Target, Arabidopsis thaliana origin of replication complex subunit 2 (ORC2): MEDIENIEEDEYGFSRNYFLAKELGGASKRSAHKLSDIHIVDEQELRETASTIEMKHSKEISELMSDYKTMYSKWVFELRCGFGLLMYGFGSKKALVEDFASASLTDYSVVVINGYLPSVNLKQVLLALAELLSELLKCKRKSSGSLSKGQETFPSRSMDDILSFLHGPQSGDKDCFICVVVHNIDGPALRDPESQQTLARLSSCSHIRLVASIDHVNAPLLWDKKMVHKQFNWLWHHVPTFAPYNVEGVFFPLVLAQGSTAQTAKTAAIVLQSLTPNGQNVFKILAEYQLSHPDEDGMPTDDLYSASRERFFVSSQVTLNSHLTEFKDHELVKTKRNSDGQECLNIPLTSDAIRQLLLDLNQ

Starting nanobody: QVQLQESGGGLVQPGGSLRLSCAASGFIFSLYAMYWVRQAPEKGLEWVSTISTGGGVTYYKDSVKGRFTVSRDNAKNTLYLQMNSLKPEDAAQYYCARGEPGFYILTKKPSWMDVRGQGTQVTVSS

Here is the predicted structure of the unmutated complex.
């Protein structure tokens, strides 16, 4: 109810809906016995609630999905008119939005952004869109010959340069657009103001249309009035699915986090759980060393190699370096030199976050 | 040290079947959408199929739709292509490719693909 004087009818309706979604999805932090259980319980409660609803009312949910399918032609019309579509409601909207794209957007290029992931490279999204737009607008390629060669030179251009290209001359064909589907535009990879400004500028391109979903209770706080009314131009669609978060659920602690202080540990846990067991065990050695030596700036690399080899987690320095490269690429580990000149490895997390991470990895 | 290693190609008669595999290492496989591409002699790379990060969404070039099935096993870091009812025009060097983490292209040929391996040869002859 803050900002009542600045809230339009659609934003007020969304505020009510995300309050309800938080209430339905929110096991309190106090419902968990352990710190590691706080977010696991929330995730499990959401999955169990969605499963229970589905089992109890499967016929009604199927009829609801069928009703949404009758809306697909209206949604295409709204996209053709220049609106963005914003999907909200309880349950995963991923399957619904993907079914819409595959059933009704077959004549268009569709780019899918998974905002529920811990990171998304928006520059690479923009580069892909620039190439797709060049193919879509053949006469534009002829009139700007640098663009037919520019795809090979785009890697050095700024995001502003790429966005300027995307705002270039438009076709008169209203069916001439690229659809960008954003699963969880409120997700951890996209939640920052710079990402939202980039998406808003993208949405204002005449040949770009956005279809997005939200789940986070604070999603309306991402946008000011200019972004909503002049750039995104959202039409808000309440589409409760009651579907389980089968894909997003792996990342659910990040999606539903309230800007939590534990977000970094959860991000690290998700990344580490996708690594090989030997990679996870090498990381555990470093983590345990760092917890045991809080006054040191990290673990000497030679000591990590020795400990890892002793436990048969690596067979050579080359194998260790491969794991270390993976850790560094995902910002799980930083390198620095101590006062003696030795290369040391440091996990840039608090001791409490590292303890939580180790608990999650041991499960 | 991103690595993609394709295997499973060979010689097959028209109408036959092959199953290609792509072993991935040096990156977190489950964060990437994956692609199959192919290259016939004296032709450029041709997109064949796309699979989402979780494997739930797949897309195919029209000429292979219904005959080819892409799948992935994220626990084994492996991408697969089941090719049925093979035709002579399917003969090519097949490569797997990864996209960027966090996004992928549906319904149309992707604009950016990271092709790293040597590929695997599929030959279709009577």
């Amino acid at each position: 109810m803050e900002d009542i004087e600045n809230i339009e009818e659609d934003e007020y309706g969304f505020s009510r809906n995300y309050f309800l979604a938080k209430e339905l999805g929110g096991a309190s932090k106090r419902s968990a016995h352990k710190l590691s259980d706080i977010h696991i319980v929330d995730e499990q409660e959401l999955r169990e609630t969605a499963s229970t609803i589905e089992m109890k009312h499967s016929k009604e949910i199927s009829e609801l999905m069928s009703d949404y399918k009758t809306m697909y032609s209206k949604w295409v019309f709204e996209l053709r008119c220049g609106f963005g579509l914003l999907m909200y409601g309880f349950g995963s909207k991923k399957a619904l939005v993907e079914d819409f794209a595959s059933a009704s957007l077959t004549d268009y290029s569709v780019v899918v952004i998974n905002g529920y992931l811990p990171s998304v490279n928006l520059k690479q999204v923009l580069l892909a869109l620039a190439e797709l737009l060049s193919e879509l607008l053949k006469c534009k390629r002829k009139s700007s010959g640098s663009l037919s060669k520019g795809q090979e030179t785009f890697p050095s251009r700024s995001m502003d340069d790429i966005l300027s290209f995307l705002h270039g001359p438009q076709s008169g064909d209203k069916d001439c657009f690229i659809c960008v589907v954003v699963h969880n535009i409120d997700g951890p990879a996209l939640r920052d103001p710079e990402s939202q400004q980039t998406l808003a500028r993208l949405s204002s391109c005449s040949h770009i249309r956005l279809v997005a979903s939200i789940d986070h209770v604070n999603a309306p706080l991402l946008w000011d009035k200019k972004m909503v009314h002049k750039q995104f131009n959202w039409l808000w669609h309440h589409v409760p699915t009651f579907a389980p978060y089968n894909v997003e659920g792996v990342f659910f602690p990040l999606v539903l986090a309230q800007g939590s202080t534990a977000q970094t540990a959860k991000t690290a846990a998700i990344v580490l759980q996708s690594l090989t067991p030997n990679g996870q065990n090498v990381f555990k050695i470093l983590a345990e060393y760092q917890l045991s030596h809080p006054d040191e700036d990290g673990m000497p690399t030679d000591d990590l190699y020795s400990a890892s080899r002793e436990r048969f987690f690596v067979s050579s320095q080359v194998t260790l370096n491969s794991h270390l490269t993976e850790f560094k690429d995902h910002e799980l580990v930083k390198t620095k030199r101590n006062s003696d000149g030795q290369e040391c490895l440091n996990i840039p997390l608090t001791s409490d976050a590292i303890r939580q991470l180790l608990l999650d990895l041991n499960q | 040290q991103v690595q993609l290693q394709e295997s499973g190609g060979g010689l097959v008669q028209p109408g036959g079947s092959l199953r290609l595999s792509c072993a991935a290492s040096g990156f977190i496989f489950s964060l990437y959408a994956m692609y199959w591409v192919r290259q016939a002699p004296e032709k450029g790379l041709e997109w064949v199929s796309t699979i989402s990060t979780g494997g739930g969404v797949t897309y195919y070039k029209d000429s292979v739709k219904g005959r080819f099935t892409v799948s992935r096993d994220n626990a084994k870091n492996t991408l697969y292509l089941q090719m049925n009812s093979l035709k002579p025009e399917d003969a090519a060097q097949y490569y797997c490719a990864r996209g960027e983490p966090g996004f992928y292209i549906l319904t149309k040929k992707p604009s950016w693909m990271d092709v790293r391996g040597q590929g695997t040869q599929v030959t279709v002859s009577s």

The site centres on a target strand, Val110 to Asn114, and its neighbouring helices. The binder's CDR3 pairs with this strand through the backbones of Gly102, Tyr104 and Leu106, while its Phe103 nestles among target Ile113, Gln124, Val125 and Ala128.

Numbering runs sequentially along each chain, not by an antibody scheme, and every edit is in the binder. All structures and binding effects here are computed, and none has been tested experimentally.

## Round 1: Positions 28 and 109

The predicted affinity conferred by Ile28→Arg + Lys109→Ala far exceeds that of the starting design. Neither original residue has a stable partner. Arg28, in CDR1, only grazes target Phe251, and Ala109, in CDR3, remains unengaged.

The pose shifts, however: binder Ile105 meets target Ala128, and binder Lys108 reaches target Leu132 and forms a salt bridge with Glu135, while binder Tyr104 loses its hydrogen bond to target Glu98. This reseating may explain the gain, though neither edit can be credited alone. Both enter the running best.

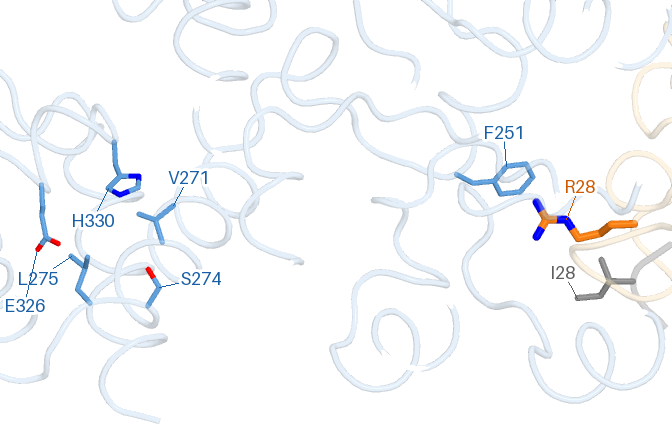
Ile28→Arg near target Phe251, Ser274 and Glu326, with the old side chain gray, the new one orange and target residues blue. Each close-up shows one of several predicted models, with close polar atoms joined by dashes; some don't hold up in repeat predictions, and the text doesn't count them.

## Round 2: Positions 102 and 104

With Gly102→Ser + Tyr104→Val, predicted affinity falls below the running best. Both CDR3 positions keep their strand pairing, and Ser102 adds contact with target Val120. Further along, binder Ser111 loses its hydrogen bonds to target Glu131, and binder Trp112 leaves target Leu127. A looser hold on that helix may outweigh new polar contacts elsewhere. Neither edit is kept.

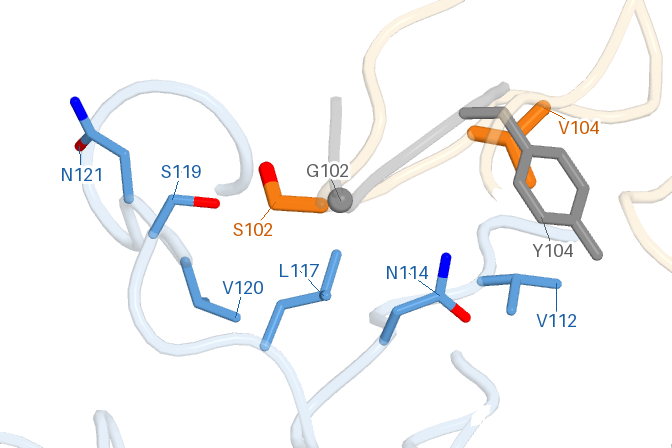
Gly102→Ser + Tyr104→Val beside target Val112, Asn114 and Val120, with the old binder overlaid on the new pose.

## Round 3: Position 104

The binder bearing Tyr104→Leu is predicted to engage the target far less tightly than the running best does. Leucine keeps the backbone bond to target Val112 but loses the packing against it. The pose shifts, separating binder Phe103 from target Ile113 and binder Ile105 from target Ala128. The broad aromatic ring probably helps seat the whole loop, and Tyr104 stays.

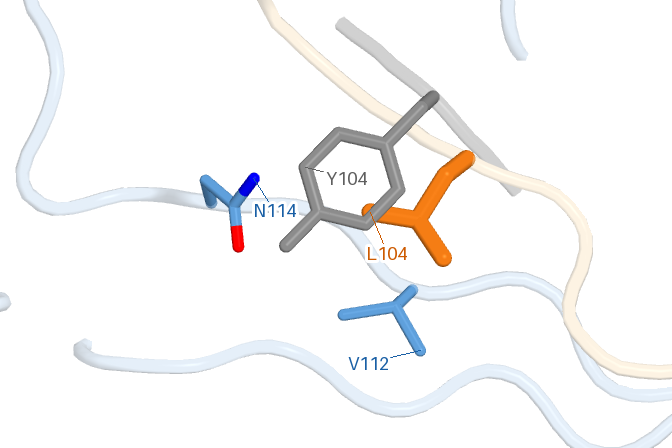
Tyr104→Leu beside target Val112 and Asn114, with the old binder overlaid on the new pose.

## Round 4: Positions 28 and 109 again

Arg28→Thr + Ala109→Lys makes a worse binder in the model. Residue 28 trades its glancing contact with target Phe251 for a hydrogen bond to Gln273, while residue 109 still has no partner. Binder Ile105 leaves target Ala128, and binder Ser111 loses its backbone bond to target Glu131. Restoring lysine may unsettle CDR3 indirectly, but the paired edits leave that uncertain. Both are dropped.

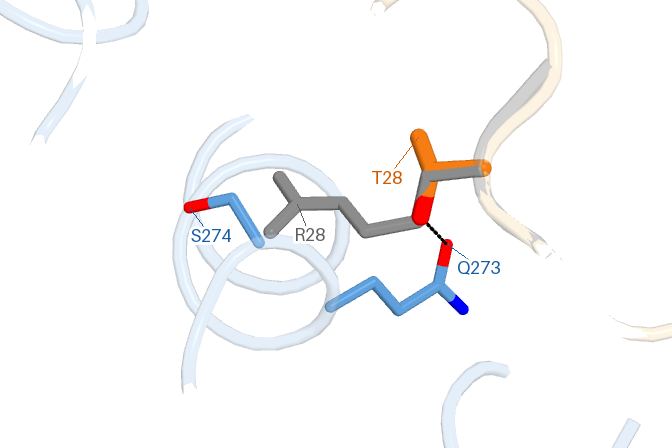
Arg28→Thr near target Gln273 and Ser274, with the old binder overlaid on the new pose.

## Round 5: Positions 28, 57 and 108

If Arg28→Thr + Val57→Ile + Lys108→Arg is introduced, binding is expected to stay about the same. Thr28 makes no lasting contact, Ile57 in CDR2 extends its reach from target Glu98 to Ser102, and Arg108 bridges to target Glu131 as well as Glu135. Meanwhile binder Trp112 lifts off target Leu127 and Ala128, perhaps cancelling those gains. The running best is unchanged.

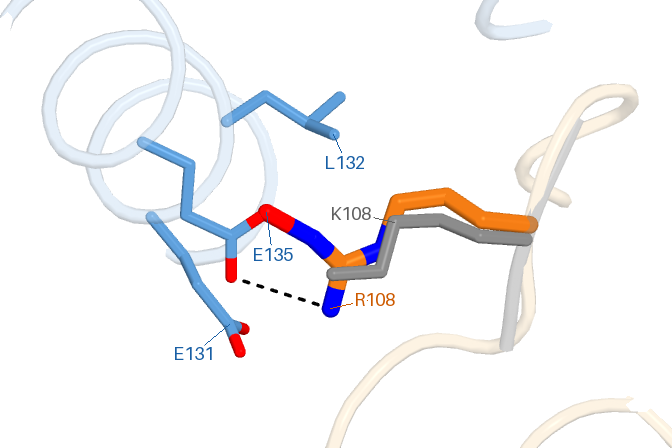
Lys108→Arg beside target Glu131, Leu132 and Glu135.

## Round 6: Positions 28 and 30

The computed affinity conferred by Arg28→Thr + Ser30→Asp slightly exceeds that of the running best. Where Ser30 had no partner, Asp30 forms a salt bridge with target Lys266, which Thr28 also brushes. Binder Leu31 gains contact with target Ile270. Charge pairing and hydrophobic packing along CDR1 could each contribute, and both edits carry forward.

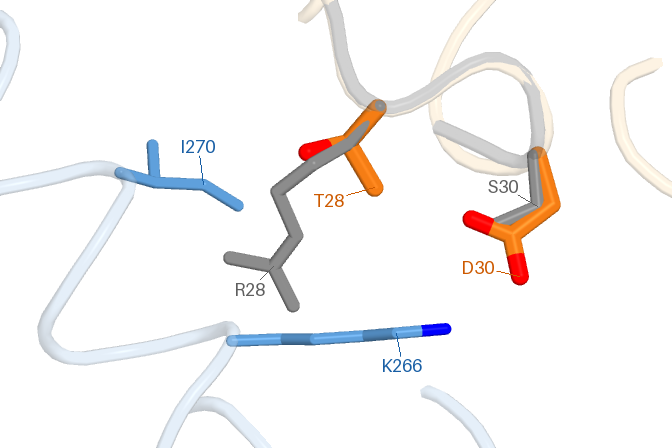
Arg28→Thr + Ser30→Asp near target Lys266 and Ile270, with the old binder overlaid on the new pose.

## Round 7: Positions 102 and 112

Gly102→Arg + Trp112→Thr leaves predicted affinity diminished versus the running best. Arg102 keeps the backbone bond to target Asn114 and adds contacts with Leu117, Ser119, Val120 and His330. Thr112, though, loses all of the tryptophan's hold on target Gln124, Leu127 and Ala128, and the binder's Asp30 salt bridge also goes. Removing the large indole is a plausible cause, although arginine may share the blame. Neither edit is kept.

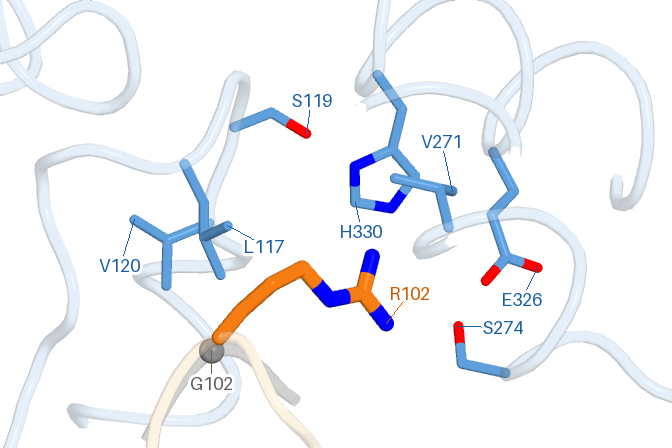
Gly102→Arg among target Leu117, Ser119, Val120 and His330.

## Round 8: Positions 30 and 115

The binder bearing Asp30→Ser + Val115→Tyr is modelled to engage the target about as tightly as the running best does. Residue 115, in CDR3, has no steady partner in either form. Ser30 gives up the salt bridge to target Lys266, while binder Thr28 and Leu31 settle against target Gln273, possibly compensating. The edits are not adopted.

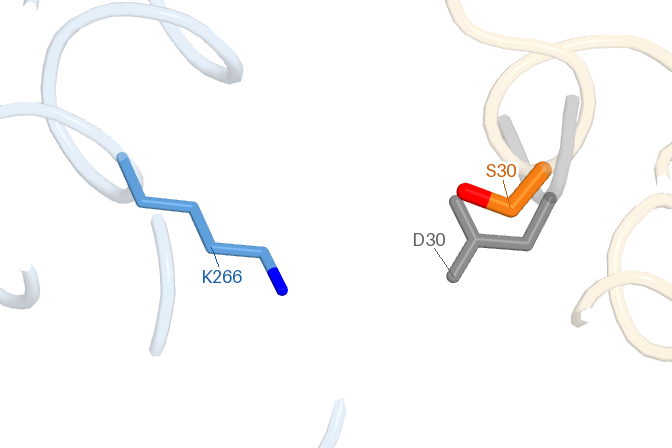
Asp30→Ser near target Lys266.

## Round 9: Positions 30 and 35

Asp30→Ser + Tyr35→Trp gives a worse predicted binder. The bridge to target Lys266 disappears again, and neither aromatic at CDR1 position 35 holds any target residue. Since Ser30 is tolerated in round 8, suspicion falls on the bulkier tryptophan, but the contacts do not explain the difference. The running best stands.

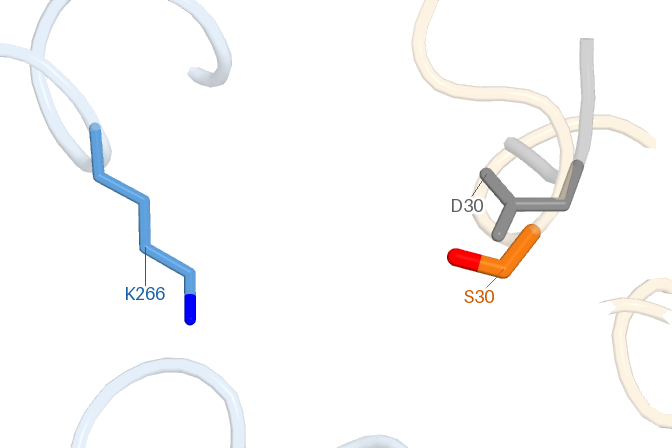
Asp30→Ser shown with target Lys266.

## Round 10: Positions 31 and 107

If Leu31→Phe + Thr107→Leu is introduced, the computed verdict is impaired binding. Phe31 keeps target Phe251 and Ile270 and adds Lys266; Leu107 keeps target Ser109 and adds Tyr108. Yet binder Lys108 leaves target Leu132, and binder Trp112 leaves target Ala128. The extra bulk may ease CDR3 away from that helix. Both edits are discarded.

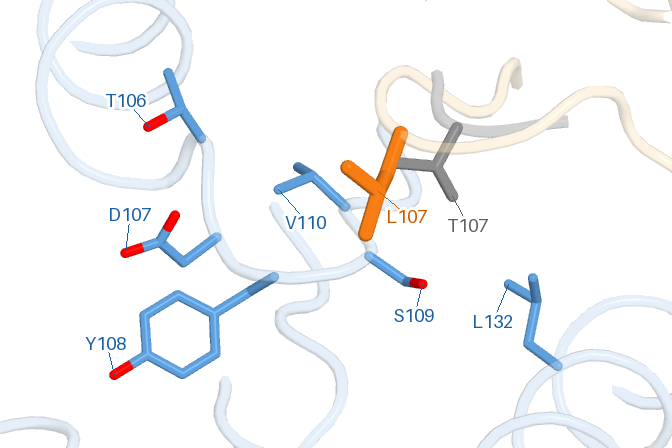
Thr107→Leu beside target Tyr108, Ser109 and Val110.

## Round 11: Positions 30, 53 and 61

The predicted affinity conferred by Asp30→Ser + Thr53→Glu + Lys61→Ala exceeds that of the running best. In CDR2, Thr53 only skims target Lys94, whereas Glu53 hydrogen-bonds to target Asn114 and Tyr116. Ser30 surrenders the salt bridge, and framework residue 61 stays outside the interface. Binder Trp112 gains target Glu131, while binder Leu106 loses target Val112. Glutamate's reach is the likeliest explanation, though it is not isolated here. All three edits carry forward.

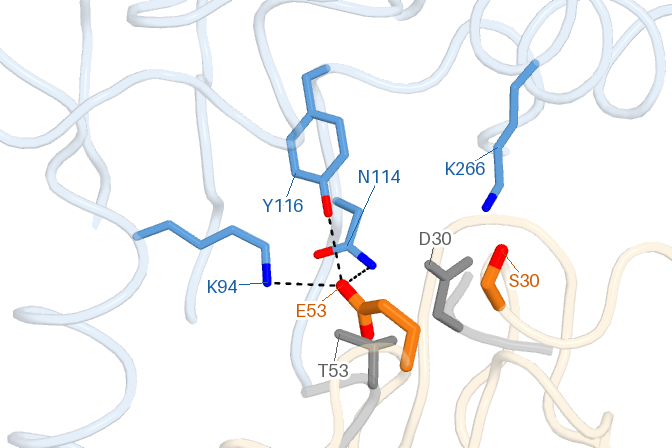
Thr53→Glu and Asp30→Ser with target Lys94, Asn114, Tyr116 and Lys266.

## Round 12: Position 106

With Leu106→Met, the running best's predicted affinity is essentially retained. Methionine preserves this CDR3 position's backbone bond and packing with target Val110, and also reaches Ala101 and Ser102. Either hydrophobic side chain seems adequate, and Leu106 stays.

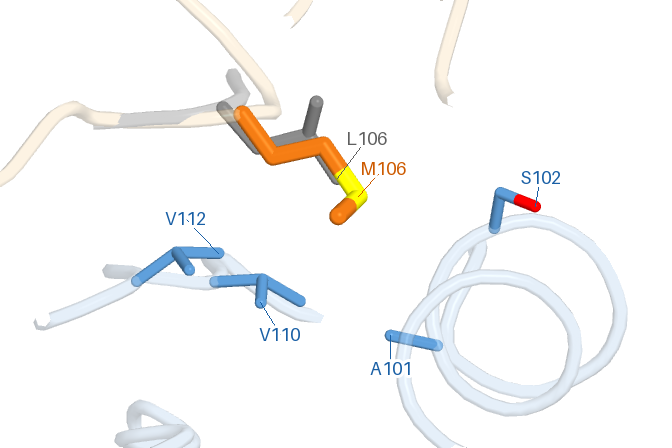
Leu106→Met among target Ala101, Ser102, Val110 and Val112.

## Round 13: Position 53

The binder bearing Glu53→Phe is expected to engage the target far less tightly than the running best does. The ring lies against target Lys94, Tyr116 and Val247 but cannot replace the hydrogen bonds to Asn114 and Tyr116. Binder Tyr59, Ile105 and Trp112 also lose contacts. This spot appears to prefer a hydrogen-bond acceptor to hydrophobic bulk, and Glu53 remains.

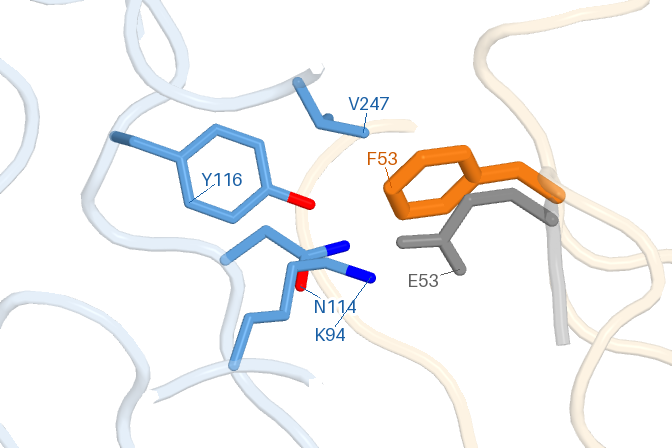
Glu53→Phe among target Lys94, Asn114, Tyr116 and Val247.

## Round 14: Positions 53 and 107

Glu53→Asp + Thr107→Trp yields a worse binder in the model. Aspartate keeps the charge but, one methylene shorter, only grazes target Lys94, Asn114 and Tyr116. Trp107 retains target Ser109, adds Thr106 and bonds to the Tyr108 backbone, while binder Tyr59 and Ile105 lose packing. Lost reach, added bulk or both could be responsible. Neither edit is kept.

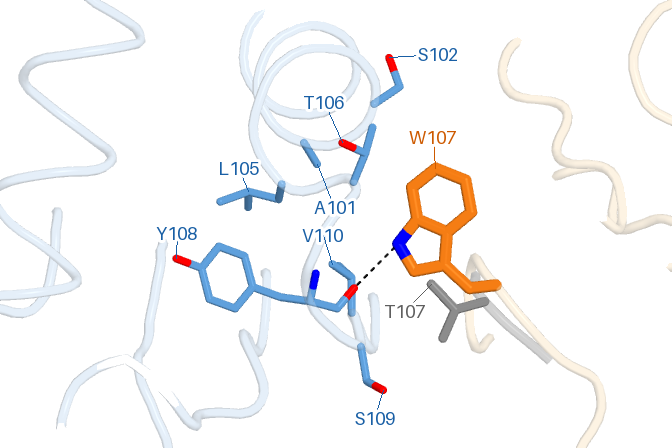
Thr107→Trp beside target Thr106, Tyr108 and Ser109.

## The resulting design

The overall best comes from round 11 and is predicted to bind far better than the start. Its net edits are Ile28→Thr + Thr53→Glu + Lys61→Ala + Lys109→Ala.

Final nanobody: QVQLQESGGGLVQPGGSLRLSCAASGFTFSLYAMYWVRQAPEKGLEWVSTISEGGGVTYYADSVKGRFTVSRDNAKNTLYLQMNSLKPEDAAQYYCARGEPGFYILTKAPSWMDVRGQGTQVTVSS

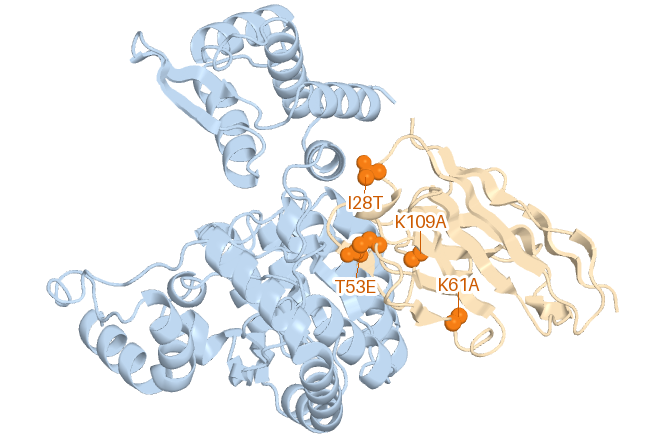
The whole final complex, with the target pale blue, the binder pale orange and side chains that differ from the start as orange spheres.

## What this target wants

The predictions favor a CDR3 that pairs with the target strand through binder Gly102, Tyr104 and Leu106, with tyrosine at 104 and leucine or methionine at 106. The same loop holds the adjacent helix through hydrophobic Phe103, Ile105 and Trp112, with Ser111 bonding to target Glu131 and a positive residue at 108 facing target Glu135. In CDR2, they favor glutamate at 53, long enough to reach target Asn114 and Tyr116. Alanine at binder position 109 may help indirectly, while positions 28 and 30 look permissive.

The clearest things to avoid in the binder are leucine at 104 and phenylalanine at 53. Combined edits also caution against enlarging residues 35, 102 or 107, or shrinking Trp112. In these models, extra local contacts bring no net gain when CDR3 loses part of its hold on the helix.